A binder for this site on the transcription termination factor from Mesomycoplasma has two kinds of chemistry to satisfy. The helical surface mixes greasy phenylalanines and leucines, which favor burial, with charged lysine and arginine side chains, which need water or a polar partner.

Target sequence: MEQVKDNFKSNSNENRLTYRKMIISILYQFELENLIVNSEVVNKKFKLNQQEKETISFIEKRYTFFRASIIKFLEKKETTWRSTKPLIRAILIFGTFELLYITKEIVINEFVELTKIYTLEEKENDYKFVNAILQKVSELFETTEKKKTN

Starting design, a 65-residue minibinder: MKIDAELALAIFNGADEREAYILKKLIEDSAESREEAREVVRGMYEMANPEQKELAREVFGEYLQ

A model of the two together, with the target as the first chain:
Amino acid sequence: MEQVKDNFKSNSNENRLTYRKMIISILYQFELENLIVNSEVVNKKFKLNQQEKETISFIEKRYTFFRASIIKFLEKKETTWRSTKPLIRAILIFGTFELLYITKEIVINEFVELTKIYTLEEKENDYKFVNAILQKVSELFETTEKKKTN
Amino acid sequence: MKIDAELALAIFNGADEREAYILKKLIEDSAESREEAREVVRGMYEMANPEQKELAREVFGEYLQ
């Protein structure tokens, strides 16, 4: 009964990290080429589960929105999208996507930790930059919620 | 960053109400004047499909009068 045992041992934290790493890896490949993620290309190159496919499709459709939301706050830091490292761009796009659906305290903390992992904590400025930008994007999203109710 | 009517439409296309209010803030903050913001919104509105026009009247109504 080896098959039954093999199916057991996911937990939600490890599944979420694996999922996030897959999405970031895919986005990073497109950012390296300065391309918007393309779900048709991705589905041909990767064996994605249903959640990953839906996430890629959603991000593809809303990429311009996520980028515009981020760029607003890059200008305040006197930097540009083009000068931002491709890996950091991928992390920011995916973090901005998650801010639509997940509590900001969770998203920001976990994406800062992801940045530390990818930069081996030797790139102190990278995770601080991610933290600052995602905080501002979350505030943008919260402010529009208040305007809606007024 | 400068948001013109075509970029605004690209963002607005498929947006839900929350995303539309975020777009409104982005347009307002990028525009140099209220008149520029109105031109962007009106241009976006003219290109939107009927369902999106209905949402635009709700979210951007002050610019469409």

None of these binders was made or tested, so every structure and binding effect here is a prediction.

The binder met the target mainly through its first two helices and the loop between them. Each variant carried one change to the parent, the best design up to that point.

## D29A in helix 2

What D29A produced was weaker predicted binding. The binder's D29 had formed a salt bridge with the target's K72, and with alanine there the model found no reliable binding position. A methyl group cannot answer lysine's positive charge, which probably accounted for the loss.

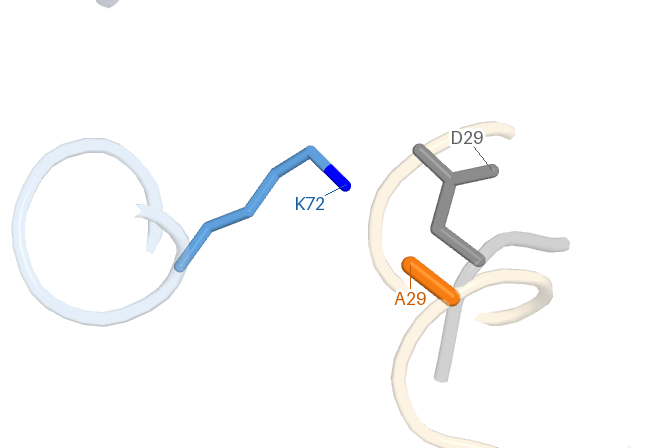
D29A beside the target's K72, with the old side chain in gray, the new one in orange and target residues in blue. Only one of the repeated predictions is pictured each time, with dashes for its possible hydrogen bonds; a bond that most other predictions lack is treated as absent in the text.

## G14P in the loop

G14P appeared to impair modelled binding severely. The backbone of the binder's G14 had hydrogen-bonded to the target's R62, whereas the proline variant had no convincing placement. Glycine allows backbone angles that proline's ring forbids, so the loop may have lost the shape it needed.

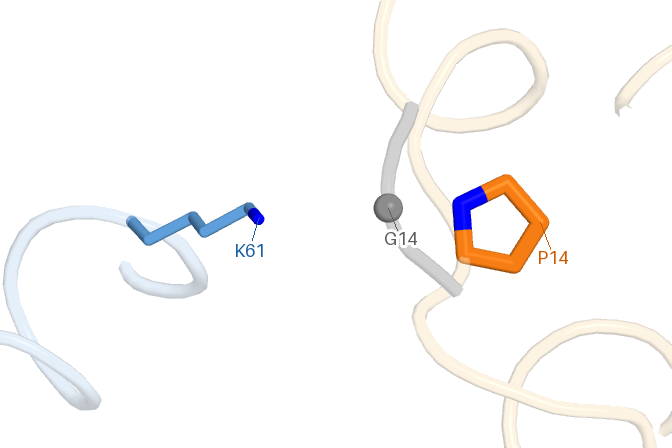
G14P near the target's K61, with the variant laid onto the earlier design's pose.

## I11L in helix 1

I11L was expected to weaken binding. The binder's I11 had rested against the target's T64 and F65, and with leucine the docking became uncertain. The two residues are equally large but branch at different carbons, suggesting that shape mattered here.

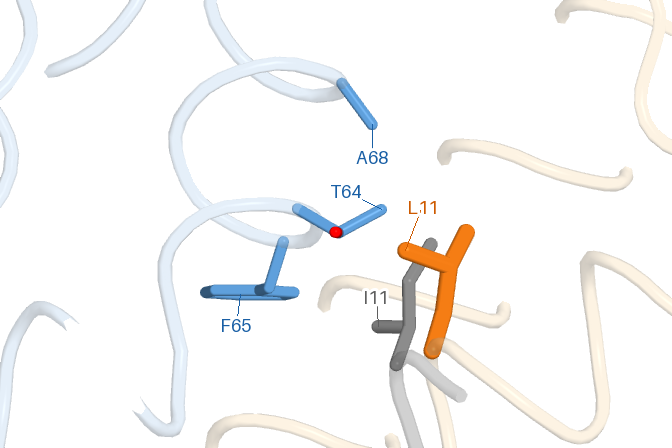
I11L with the target's T64, F65 and A68.

## I22M in helix 2

The predicted result of I22M was much weaker binding. The binder's I22 had nestled among the target's F65, L140, F141 and T144, and the methionine variant could not be placed with confidence. A compact, branched side chain plausibly filled this largely greasy patch better than a long, flexible one.

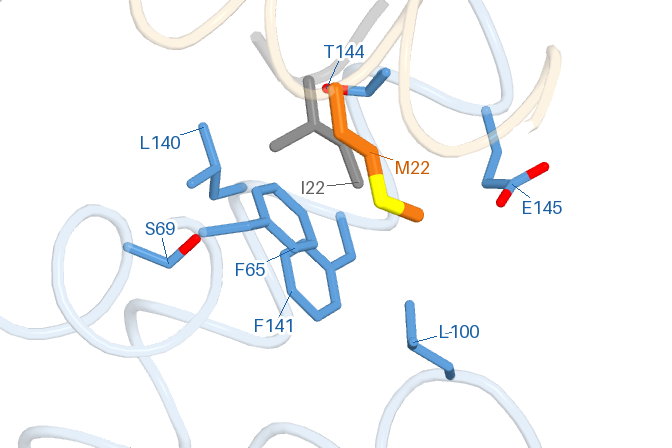
I22M among target residues including F65, L140, F141 and T144.

## D29Q in helix 2

In the model, D29Q appeared to impair binding. It removed the salt bridge to the target's K72 and left no dependable binding position. Glutamine can hydrogen-bond but is neutral, so this and the alanine variant both pointed to the value of the negative charge.

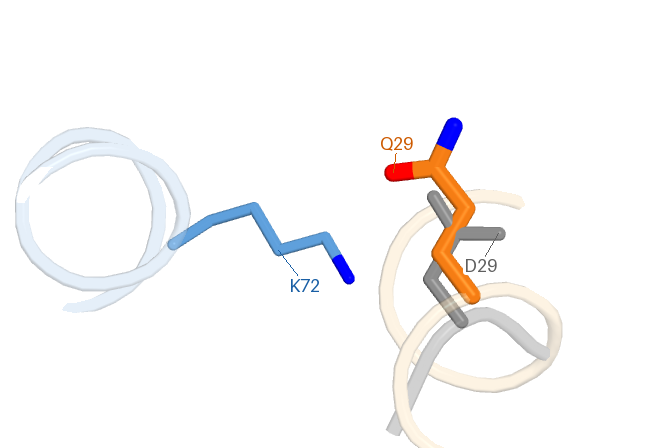
D29Q beside the target's K72.

## L7F in helix 1

L7F was expected to reduce affinity. The binder's L7 had only grazed the target's T64, and with phenylalanine the arrangement of the complex was uncertain. The ring may have been awkward to accommodate, but so faint a contact explains little.

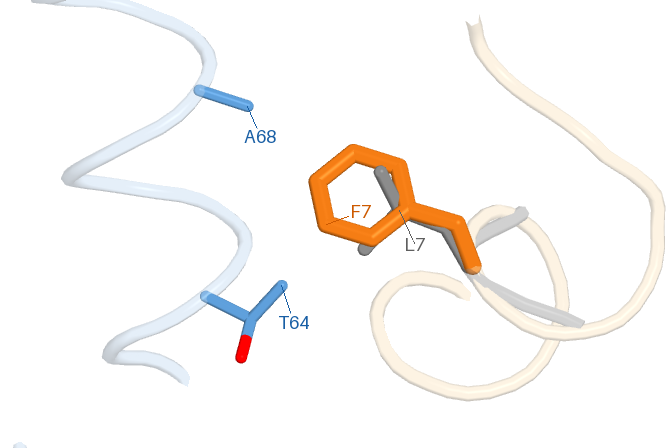
L7F near the target's T64 and A68.

## L26V in helix 2

L26V produced a large drop in predicted binding. The binder's L26 had leaned on the target's K72, while the valine variant found no clear place to dock. Valine is shorter and less comfortable in a helix, and either property could have hurt.

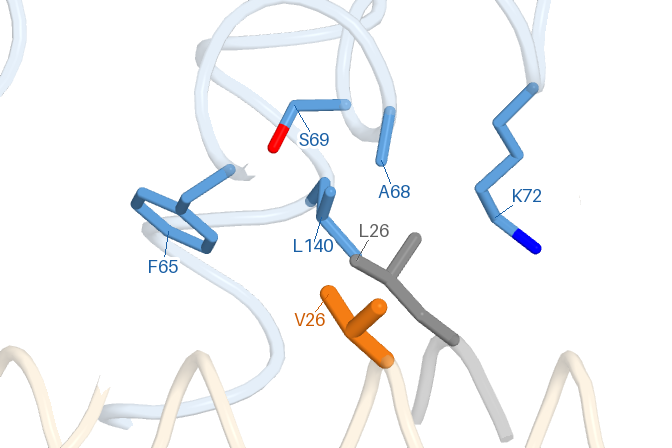
L26V facing the target's F65, A68, S69, K72 and L140.

## E19Q in helix 2

E19Q appeared to improve modelled binding. The binder's E19 had lain against the target's R62 and F65, forming a salt bridge with the arginine. Glutamine kept the F65 contact and hydrogen-bonded to R62 instead. That arginine also gained backbone hydrogen bonds from the binder's I11 and N13, while losing the one from G14.

A neutral amide is easier to bury beside an aromatic ring than a carboxylate, and it may have freed R62 to engage the backbone differently. This variant became the parent.

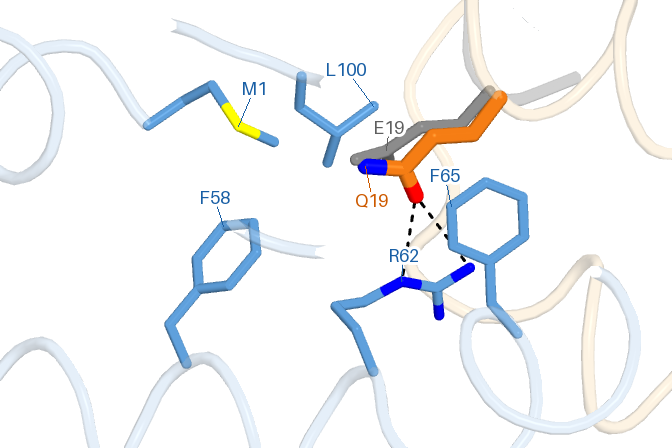
E19Q with target residues including F58, R62, F65 and L100.

## L26M in helix 2

L26M was expected to strengthen binding greatly. In this parent, the binder's L26 touched the target's A68 and K72. Methionine kept A68, left K72 and reached F65, S69 and L140. Its longer, unbranched chain seemed to extend into the hydrophobic patch, which would also fit the poor showing of the short valine.

Two binder contacts disappeared, E17 with the target's K148 and the E28 salt bridge with the target's K147, but the gain evidently outweighed them. L26M joined E19Q in the parent.

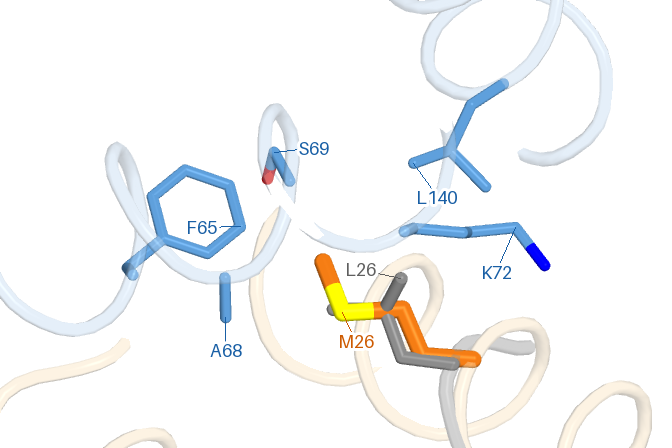
L26M facing the target's F65, A68, S69, K72 and L140.

## G14P in the Q19/M26 parent

What G14P produced this time was far weaker predicted binding. The binder's G14 now only brushed the target's R62, and proline made no lasting contact. Yet the hydrogen bonds to R62 from the binder's Q19 and from the backbones of I11 and N13 all vanished. Glycine's role therefore seemed to lie in shaping the loop so that its neighbors could reach the arginine.

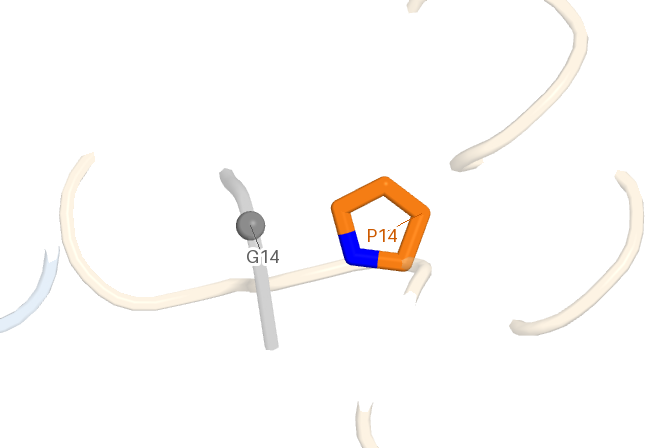
G14P with the old binder laid onto the new pose, where no target residue is close enough to be drawn.

## A15Q in the loop

A15Q appeared to impair predicted binding. Like the alanine before it, the binder's Q15 hardly touched the target's R62, and the backbone hydrogen bond from the binder's I11 to R62 was lost. The longer polar side chain apparently offered nothing in compensation.

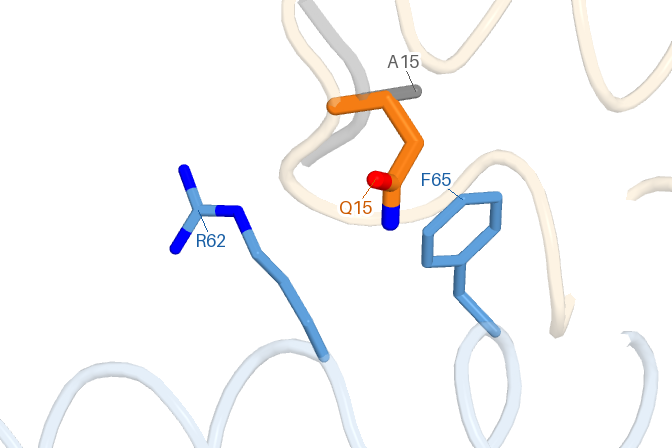
A15Q near the target's R62 and F65.

## L7V in helix 1

L7V was expected to weaken binding. The light touch between the binder's L7 and the target's T64 gave way to no consistent contact. Since both a larger and a smaller residue had fared worse, leucine may have been supporting the binder's own helix, though the contacts do not settle it.

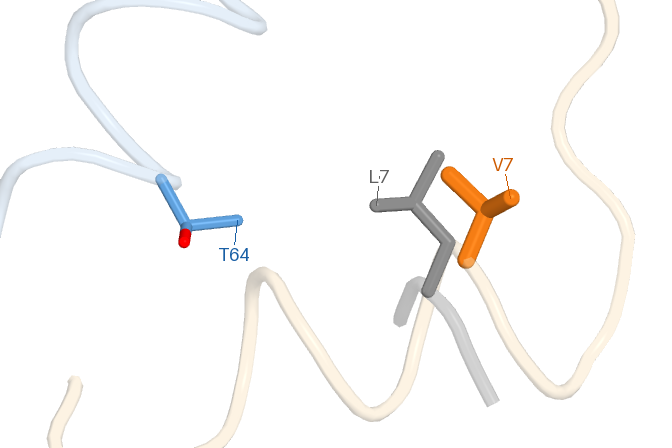
L7V near the target's T64.

## A15L in the loop

The predicted effect of A15L was tighter binding. Where the binder's alanine had only skimmed the target's R62, leucine settled against both R62 and F65. The binder's Q19 also reached the target's L100, and the backbone hydrogen bonding to R62 shifted from I11 and N13 back to G14.

Leucine can cover an aromatic ring and the hydrocarbon stem of an arginine. Glutamine had not helped, so the gain probably came from nonpolar surface more than from size alone. A15L was carried forward with E19Q and L26M.

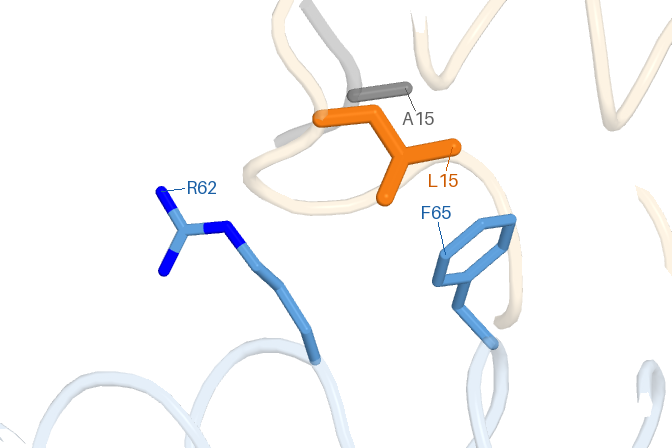
A15L with the target's R62 and F65.

## M26E in helix 2

M26E appeared to damage modelled binding badly. The binder's M26 had been tucked against the target's F65, A68 and L140, and the glutamate variant had no trustworthy placement. Although the target's K72 was nearby, pushing a charge into that greasy patch was likely too costly.

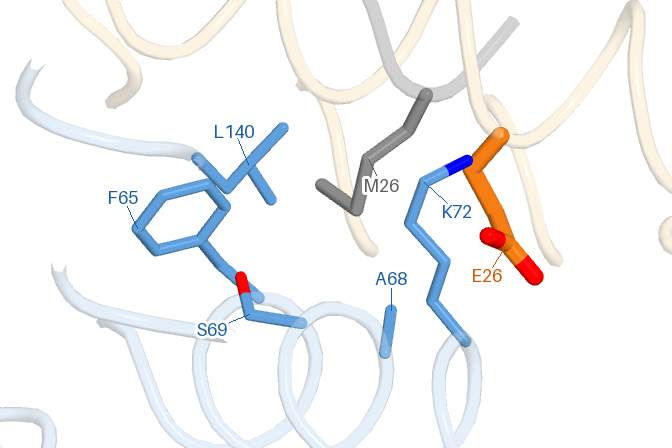
M26E facing the target's F65, A68, S69, K72 and L140.

## Y21R in helix 2

Y21R was expected to leave binding about as it was. The binder's Y21 had no persistent target contact in this parent, whereas arginine lay against the target's T144. That extra touch at the rim seemed to be worth little, and tyrosine stayed.

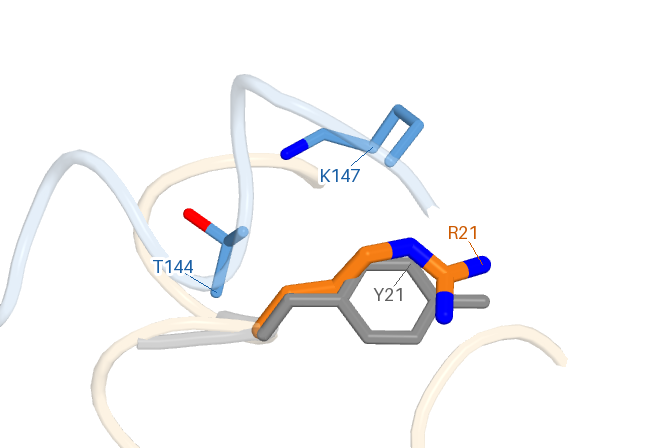
Y21R near the target's T144 and K147.

## I11L in the L15/Q19/M26 parent

Here I11L produced weaker predicted binding. The binder's I11 had contacted the target's T64, F65 and A68, but leucine kept only T64 and A68. The binder's M26 lost its hold on F65 as well. Moving the branch point apparently loosened the packing around that ring, consistent with the earlier result for this change.

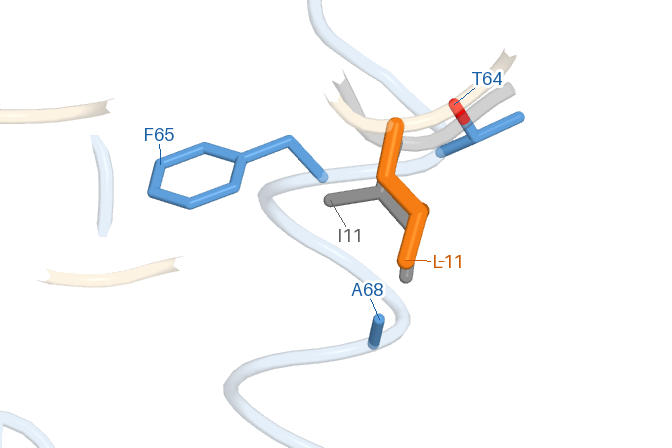
I11L with the target's T64, F65 and A68.

## The final design and the target's preferences

The best design combined A15L, E19Q and L26M. It was predicted to bind far better than the start, with a confidently modelled interface.

Final sequence: MKIDAELALAIFNGLDERQAYILKKMIEDSAESREEAREVVRGMYEMANPEQKELAREVFGEYLQ

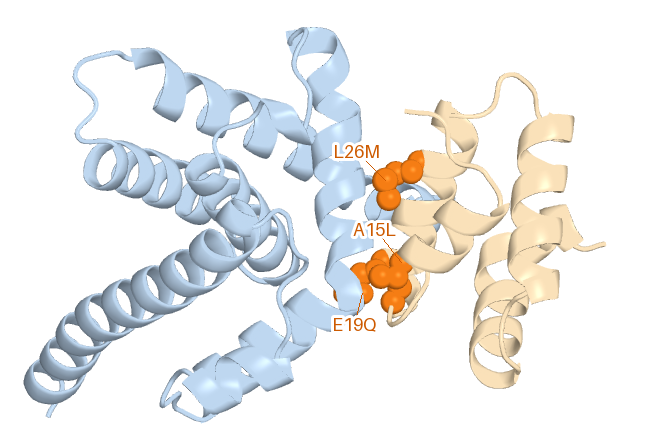
The whole final complex, with the target in pale blue, the binder in pale orange and the side chains that differ from the start as orange spheres.

The predictions favor a binder that surrounds the target's F65 with uncharged side chains of the right shape. On the binder, that means branched isoleucines at 11 and 22, leucine at 15, neutral glutamine at 19 and a long methionine at 26. I22 and M26 also extend the packing to the target's L140.

Around this center, the models favor glycine at binder position 14, where the loop meets the target's R62, and a negative charge at 29 to pair with the target's K72. Leucine was preferred at 7, while 21 tolerated arginine. The binder's M1 and R18 hydrogen-bonded to the target's E75 and L100 backbone, respectively, but neither was varied.

The predictions argue against proline at binder position 14, glutamine at 15, a short or charged residue at 26 and a neutral one at 29. They also discourage treating hydrophobic residues as interchangeable, since leucine at 11 and methionine at 22 both fell short of isoleucine.